User: How can a small helical binder grip a surface crowded with carboxylates and exposed backbone, groups that water already serves well? The target is FbiB, a bifunctional F420 biosynthesis protein from Methanosarcinaceae, and the minibinder has 94 residues.

Target: MPSDLSSLPPSSPPPSAPSSSPPSSPSSPLMIFGLKSALIRPNDNIFDILCSSLSAAGLFFEDNDILVIAESALATSENRLVALNSISPGDEARRYAELTGLDAREVELILRESDVVYGSVRGVLLTLRDGILCPNAGIDNSNAPDGHVILYPENPSKSAQQIVTSVFKKFGKKVGVIVADSRTQPLRLGCTGVAIGAAGFDAVVDKRGEKDLFGKPLYITRIAVADILASAAEAVMGECGECIPFALIRHSFAAINPEAIGVATISADECMYLGCLKKE

Starting binder: MSKDKREIAELMEQLDSIFGSGSSKKIQRLLNAILRLLAKRVGQKSSAYASSGTKEARDEYQEISDIIYAARALRRDGNLTKEDARAVLEELAQ

This is the structural model for those sequences.
């Protein structure tokens, strides 16, 4: 019964092939890099600018990376700028302009860009656009020339998907992409990042049926992975004037899924905020 | 019959009258009703996709999302035809 390891030859060399399989382990640090860019102009190719920003930071795309793109950068690259002098507001736009104090021409654009209008307060129409709750349909005059507004990106999740596809085609890497905007929470002061578009990873993970600390099944828990990562990216991207329109998140907990698209929303009837407000 | 299914059927019955009238206000009201029904369907399909993760559920979500984007663009451009409105209402009736 030989047990003396000192009498054995050294073991064989380690195995040759690495696995391409799992996401980063829980022991790996989550890394978030803010990526500076040149000024983004209308009709710029956002993917080319992203690649240039990554290269300038000395970084490369890796499998399982999550890229975050600021809503304003995407909207600018899509040339979503509109001159208000080109807009003739209708009766509904003028009515909402009186209620909100907004320019009636701006309200006309908000109505055109919204699927549903839920209501208004001073300065805001609360709207729904492709399942996403948006103040003023995401329309903003920050960083726009006087007499102009910038519309939301046309289709943020499709744009995210195009970038996922472009990274794979050019570099052979499977990544996820988030288009991020800022939002307040109800009754809270301050903004956090939220995802308004997503592709290439599971944006929500369903935890229902998993056991709690006492062995009981979770009944309602879902994890908003895209929103968590969008908020984390805001820590390095900031809000305005900083020219950091991109972030790279590495070793995240996101599960890459090349077929995945969208930010996972619910109907207004299922929303605890909108569903609790009774219509009169 | 559900409230939504009843509304869809009523809108379908009214298409000839709405488009025959030439009333931009009536056409705008039709488009707003269609977008509201589509928005509800988007939320339902998005939630179902997030819960199941299946390719079938993703394809259903993508289909309804593509339709709402097209419908919004048609409203923006003023290009809605009766044939377009019927096609969307038929999709919603399923």
């Amino acid at each position: 019964m030989p047990s003396d390891l000192s009498s054995l030859p050294p073991s064989s060399p380690p195995p040759s092939a690495p696995s391409s399989s799992p996401p980063s382990s829980p022991s790996s640090p989550l890394m978030i890099f803010g990526l500076k860019s040149a000024l983004i102009r209308p009709n710029d190719n956002i993917f080319d600018i992203l690649c240039s920003s990554l290269s300038a930071a000395g970084l490369f795309f890796e499998d399982n990376d999550i890229l975050v793109i600021a809503e304003s950068a995407l909207a600018t690259s899509e040339n979503r700028l509109v001159a208000l002098n080109s807009i003739s507001p209708g009766d509904e736009a003028r009515r909402y302009a009186e209620l909100t104090g907004l320019d009636a021409r701006e309200v006309e654009l908000i109505l055109r860009e919204s699927d549903v209008v839920y209501g208004s307060v001073r300065g805001v129409l609360l709207t729904l656009r492709d399942g996403i709750l948006c103040p003023n349909a995401g329309i903003d005059n920050s960083n726009a020339p006087d007499g102009h507004v910038i519309l939301y990106p046309e289709n943020p999740s499709k744009s995210a998907q195009q970038i996922v596809t472009s990274v794979f085609k050019k570099f052979g890497k499977k990544v996820g992409v988030i288009v991020a905007d800022s939002r307040t929470q109800p009754l809270r002061l301050g903004c956090t990042g939220v995802a308004i578009g997503a592709a290439g990873f599971d944006a929500v993970v369903d935890k229902r049926g998993e056991k709690d600390l006492f062995g009981k099944p979770l009944y309602i828990t879902r994890i908003a992975v895209a929103d968590i990562l969008a908020s984390a990216a805001e820590a390095v991207m900031g809000e305005c004037g900083e020219c950091i329109p991109f972030a790279l998140i590495r070793h995240s907990f996101a599960a890459i899924n090349p077929e995945a698209i969208g930010v996972a929303t619910i109907s207004a009837d299922e929303c605890m905020y909108l569903g609790c407000l009774k219509k009169e | 019959m559900s409230k939504d299914k009843r509304e869809i059927a009523e809108l379908m019955e009214q298409l000839d009258s709405i488009f025959g009238s030439g009333s931009s206000k009536k056409i705008q009201r039709l488009l707003n009703a269609i977008l509201r029904l589509l928005a509800k369907r988007v939320g339902q399909k998005s939630s179902a996709y997030a819960s199941s993760g299946t390719k079938e559920a993703r394809d259903e979500y993508q289909e309804i999302s593509d339709i709402i984007y097209a419908a919004r663009a048609l409203r923006r451009d003023g290009n809605l035809t009766k044939e377009d409105a019927r096609a969307v209402l038929e999709e919603l009736a399923q």

Reply: Burying a polar group strips away its water, so a binder must repay that cost with well-placed partners and a close fit. All structures and binding changes here are computational predictions, not observations. Each candidate is built on the best design so far, the incumbent, and compared with it.

User: What does K26A+S65E do?

Reply: Binder K26, on helix 2, has no lasting target contact, while S65, on helix 3, hydrogen-bonds to target D130. Predicted affinity is essentially unchanged, and the starting design stays. A26 is also out of contact. E65 puts a negative charge near D130, but binder R72 gains a salt bridge to that aspartate, which may offset the repulsion.

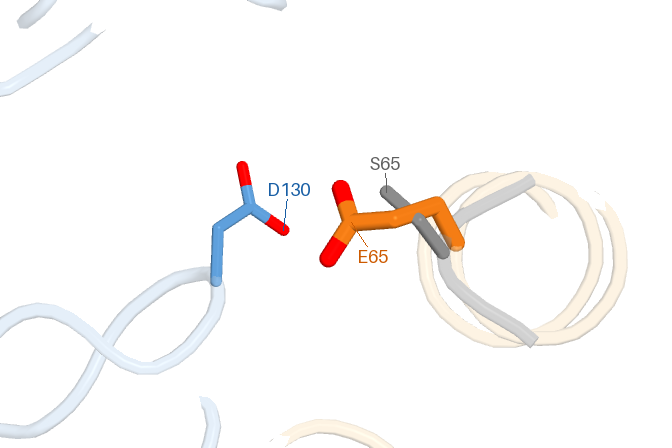
S65E beside target D130, with the old side chain gray, the new one orange and target residues blue. Only one of the repeated predictions is pictured each time, with dashes for its possible hydrogen bonds; some don't hold up in repeat predictions, and the text doesn't count them.

User: And G43Y+R72G?

Reply: Binder G43, on helix 2, grazes the target loop at T265, I266 and S267. Binder R72, on helix 3, forms a salt bridge with target D115 and rests against E113 and the like-charged R129. The candidate comes out far behind in the prediction, with no reliable bound arrangement. Glycine cannot supply that bridge, and tyrosine may crowd the loop, so either replacement could be responsible.

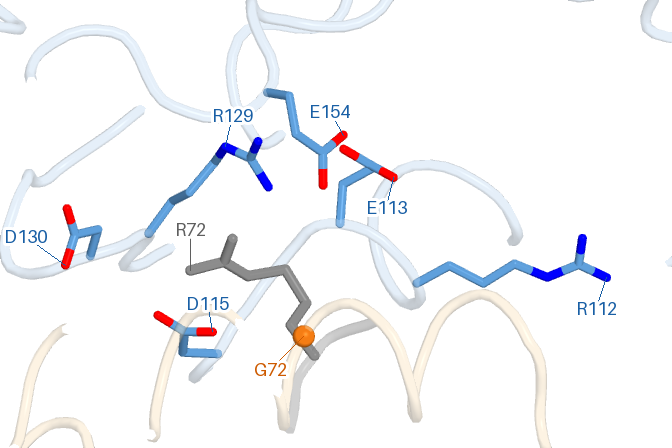
R72G laid onto the incumbent's pose, near target E113, D115, R129 and D130.

User: How about K40E+R75E?

Reply: On helix 2, binder K40 pairs with target D269. On helix 3, binder R75 hydrogen-bonds to the target backbone at L111, R112 and S114. The modelled interaction gets much weaker. E40 finds a hydrogen bond to target S267 but sits near the negative D269, and E75 only brushes the arginine's former partners. Glutamate cannot donate hydrogen bonds to backbone carbonyls, so both charge reversals plausibly contribute.

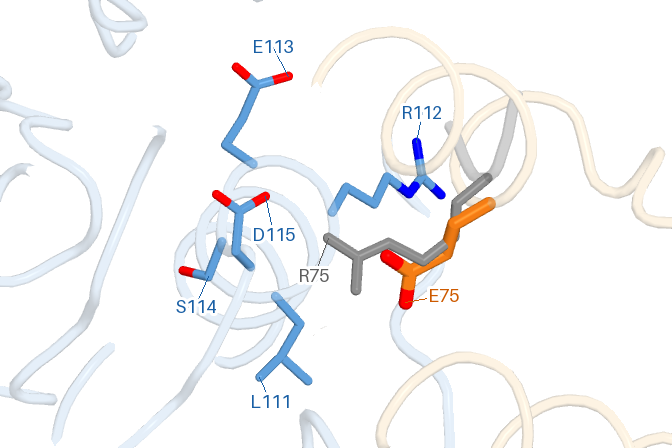
R75E beside the target stretch from L111 to D115.

User: What happens with S46L+S47N?

Reply: Both helix 2 serines hold target T265: S46 lies against it and hydrogen-bonds to its side chain and backbone, while S47 bonds backbone to backbone. Predicted affinity falls sharply, and no trustworthy pose emerges. Leucine lacks the hydroxyl, and larger side chains may keep the backbones apart, though the two replacements cannot be judged separately.

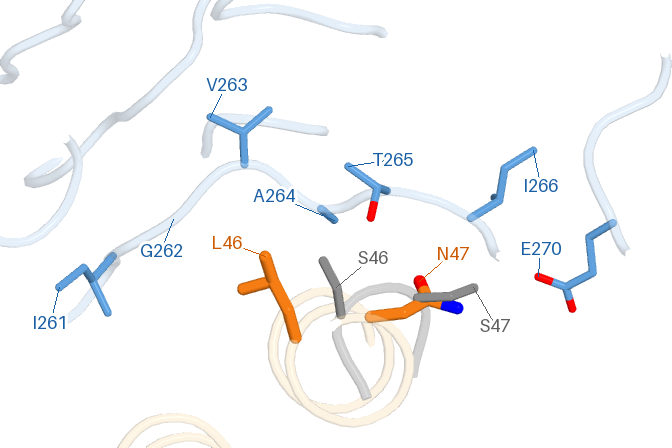
S46L+S47N by the target loop from I261 to I266.

User: And Q28R+A50R?

Reply: These helix 2 residues make only glancing contact, Q28 with target E92 and A50 with target A264. This candidate is predicted to bind far worse. Without a dependable pose, the cause is uncertain. Arginine may be too large for the alanine's space, and extra positive charge alone seems insufficient on this acidic surface.

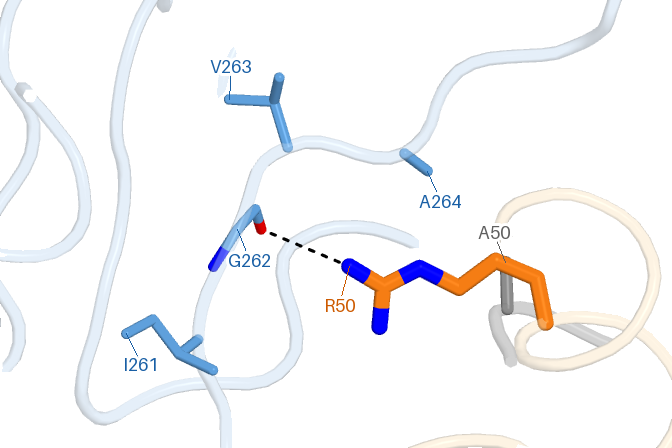
A50R near target I261, G262, V263 and A264.

User: What about Q28Y+Q62L?

Reply: Binder Q28 again just reaches target E92, and Q62, on helix 3, leans on target I261. The pair comes out ahead in the prediction and becomes the incumbent. Y28 hydrogen-bonds to E92, while L62 keeps the contact with I261. Tyrosine's reach may suit the carboxylate, and leucine is a natural nonpolar partner for isoleucine, but either could account for the gain.

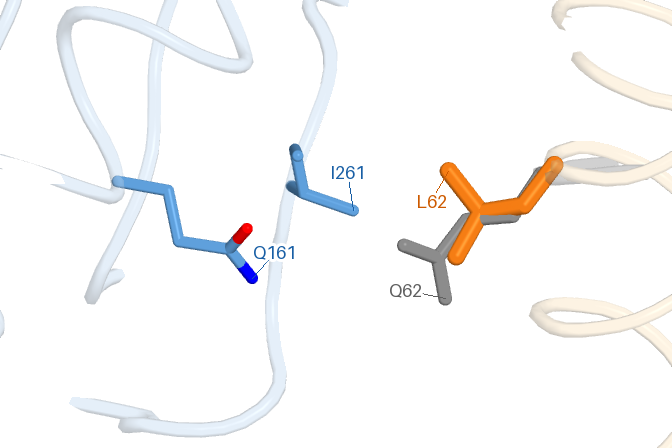
Q62L with target Q161 and I261.

User: How does I8V+S65R fare?

Reply: Binder I8, on helix 1, makes no stable target contact, and S65 still bonds to target D130. Predicted affinity falls, so the incumbent stays. V8 remains out of contact, and R65 merely skims target N155 and S157. Elsewhere, binder R36, Y69 and R72 gain interactions, but binder D66 loses its salt bridge to target K158. Since glutamate is tolerated at position 65, arginine's size or charge is a likelier cause than the missing hydroxyl, although V8 could affect the binder's own fold.

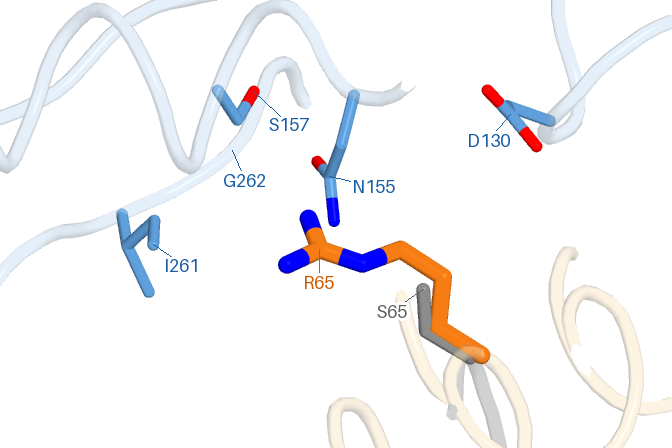
S65R among target D130, N155 and S157.

User: What does K5Q+Y69R do?

Reply: Binder K5, on helix 1, has no regular target partner. Y69, on helix 3, hydrogen-bonds to target D130 and lies against both it and N155. The modelled interaction gets stronger, and both replacements carry forward. R69 forms a salt bridge with D130 and a hydrogen bond with N155, and binder R72 now bridges to D130 too. That pairing probably outweighs the contacts lost by binder L35, S65 and D66. Q5 makes no lasting contact, so R69 is the likelier contributor.

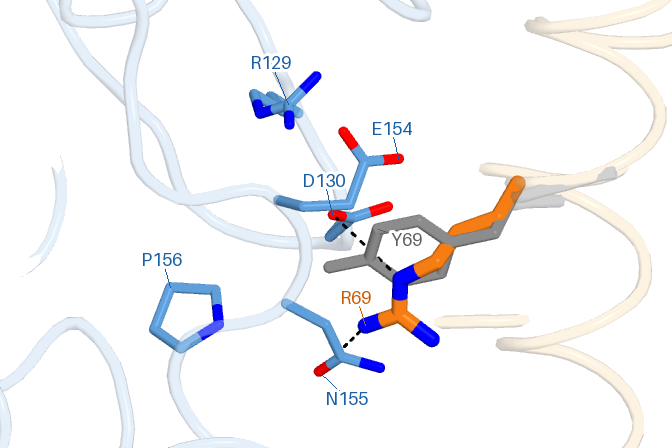
Y69R near target R129, D130, E154 and N155.

User: And V42K+L62I?

Reply: Binder V42, on helix 2, lightly touches target D130 and G131, and L62 sits against target I261. The prediction is about level, leaving the incumbent in place. K42 meets D130 and hydrogen-bonds to its backbone, and I62 preserves the nonpolar contact. Binder L35 and Y61 gain packing, but S46 and S47 lose hydrogen bonds to the target loop around T265, so gains and losses may cancel.

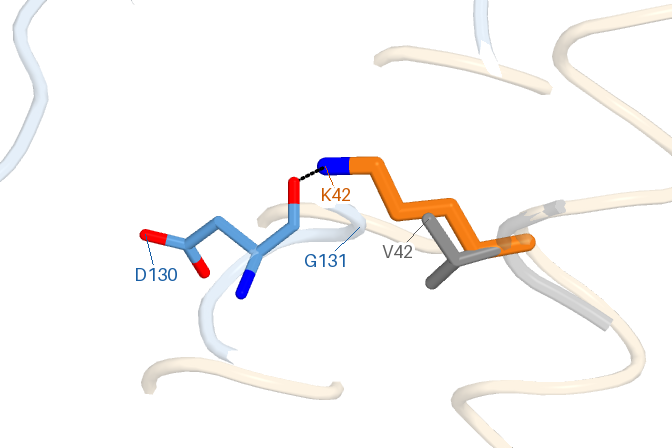
V42K beside target D130 and G131.

User: What about Y49R+R72Y?

Reply: Binder Y49, on helix 2, grazes target E259, A260 and I261, while R72 bridges target D115 and D130. Predicted affinity falls steeply, and the binder has no convincing placement. Tyrosine cannot reproduce arginine's pairing with the aspartates, which is a plausible cause, though R49 may also do harm.

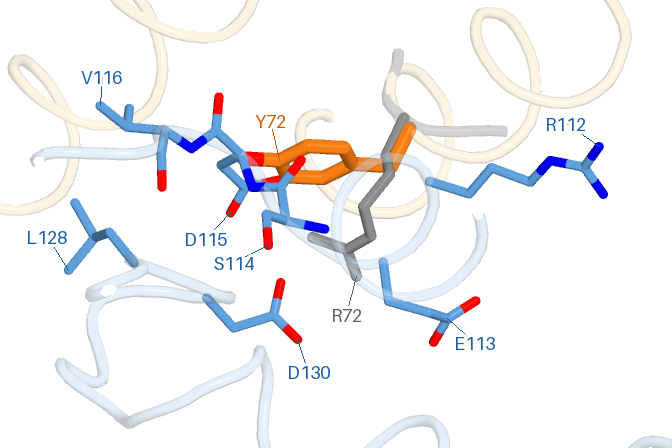
R72Y laid onto the incumbent's pose, near target E113, D115 and D130.

User: How does Y49L+I68Y compare?

Reply: Binder Y49 has those same light loop contacts, and I68, on helix 3, rests on target D115. The candidate comes out far behind in the prediction. L49 scarcely reaches target I261, while Y68 hydrogen-bonds to D115 and the backbone of target D130. Binder R72 gains salt bridges to target E113 and E154, but S46 and S47 lose contacts with target T265. The bulky ring may shift the binder off that loop. Similar losses are tolerated with V42K+L62I, however, so the contacts explain this only partly.

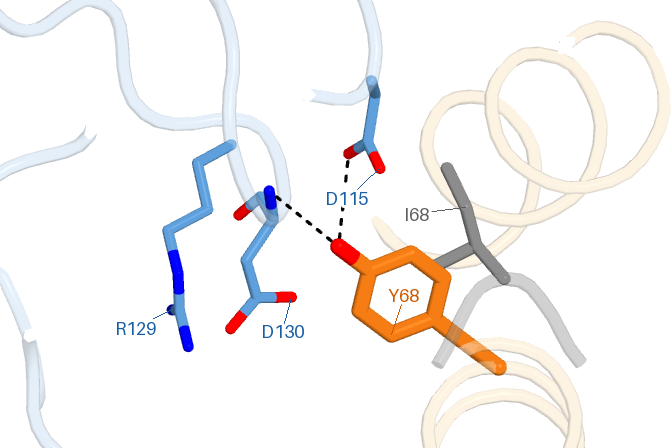
I68Y with target D115, R129 and D130.

User: And S51N+R69Y?

Reply: In the incumbent, S51 on helix 2 sits at the fringe of target D206, R208 and R222, and binder R69 engages target D130 and N155. This pair is predicted to bind worse. N51 gains a hydrogen bond to R222, and Y69 resumes its earlier contacts, as do binder L35, S65 and D66. The salt bridges from positions 69 and 72 to D130 disappear. With Q5 still present, this supports a preference for arginine at 69, although N51 keeps it from being a clean test.

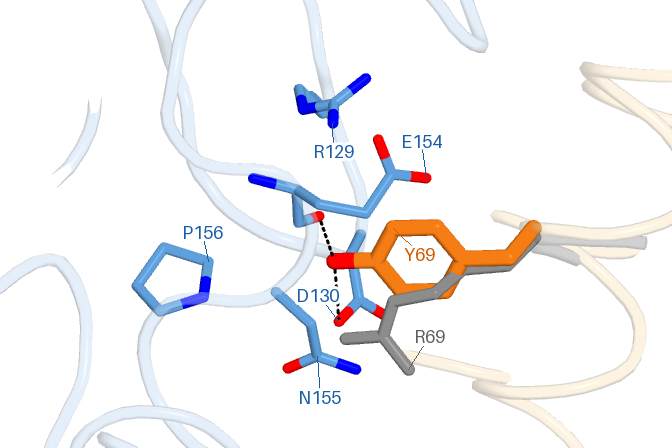
R69Y near target R129, D130, E154 and N155.

User: What happens with L31A+I68L?

Reply: Binder L31, on helix 2, has no persistent target contact, and I68 lies against target D115. Predicted affinity rises, making this the incumbent. A31 remains out of contact, L68 still meets D115, and binder R72 stops packing against D115 but keeps its salt bridge. These contacts do not explain the gain. Leucine may sit more comfortably in a helix than beta-branched isoleucine, or A31 may adjust how the helices fit together.

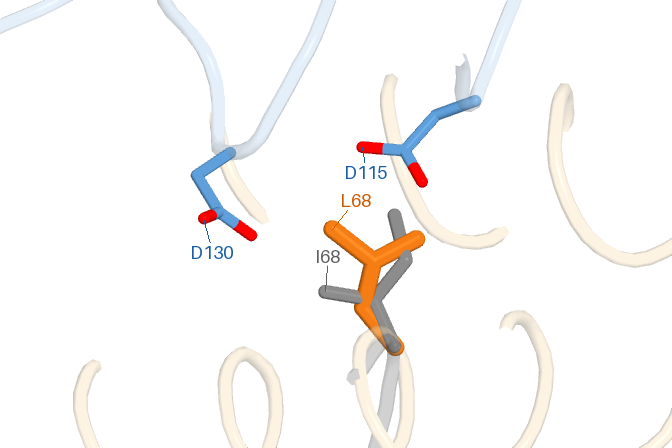
I68L beside target D115 and D130.

User: And K40R+R72M?

Reply: Binder K40 pairs with target D269, and R72 with target D115 and D130. The modelled interaction gets far weaker, and the incumbent stays. R40 retains its salt bridge, whereas M72 only rests against target E113 and S114. Binder S65 regains its bond to D130. The lost charge at 72 is the likeliest cause, consistent with the glycine and tyrosine candidates, though each includes another replacement.

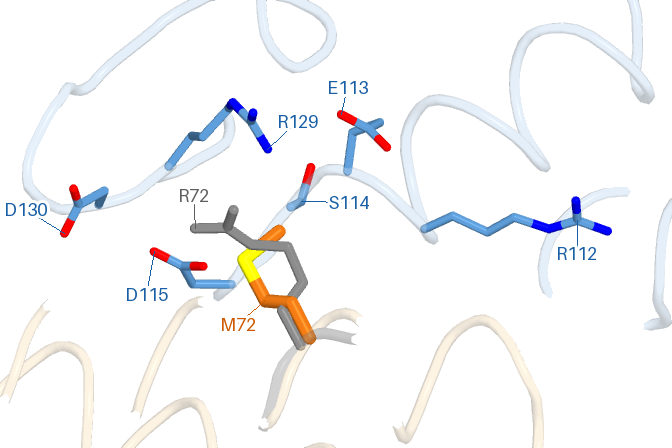
R72M among target E113, S114, D115 and D130.

User: Which design is best overall?

Reply: The one carrying K5Q+Q28Y+L31A+Q62L+I68L+Y69R, which is predicted to bind far better than the start and has a confidently modelled interface.

Its sequence: MSKDQREIAELMEQLDSIFGSGSSKKIYRLANAILRLLAKRVGQKSSAYASSGTKEARDEYLEISDILRAARALRRDGNLTKEDARAVLEELAQ

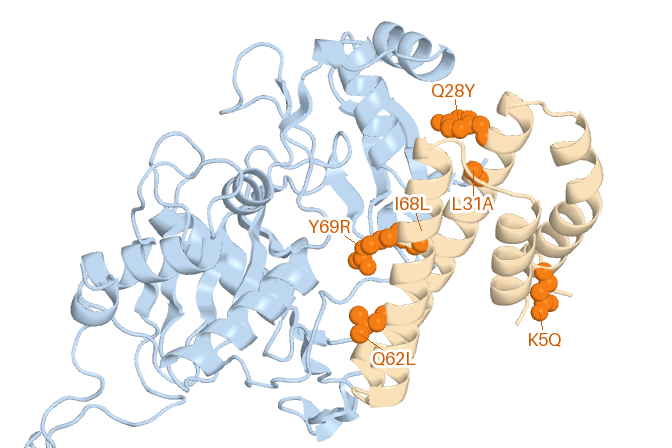
The whole final complex, with the target pale blue, the binder pale orange and side chains that differ from the start as orange spheres.

User: So what does this target want from a binder?

Reply: The predictions favor arginines placed along binder helix 3: R69 for target D130 and N155, R72 for D115 and D130, and R75 for the backbone at L111, R112 and S114. Beside them, they favor moderate nonpolar side chains, with leucine at binder position 68 against target D115 and leucine or isoleucine at 62 against target I261. On helix 2, the favored design keeps small serines at 46 and 47 by target T265, a positive residue at 40 for target D269, and a tyrosine at 28 that reaches target E92.

Because the replacements come in pairs, individual preferences remain inferences. The predictions argue against removing the charge at binder position 72, reversing those at 40 and 75, or adding bulk near the target loop at 43, 46, 47 and 50. Candidates with arginine at 65 or tyrosine at 68 also fall behind. What the predictions favor is positive charge with a specific partner, delivered by side chains that fit the available space.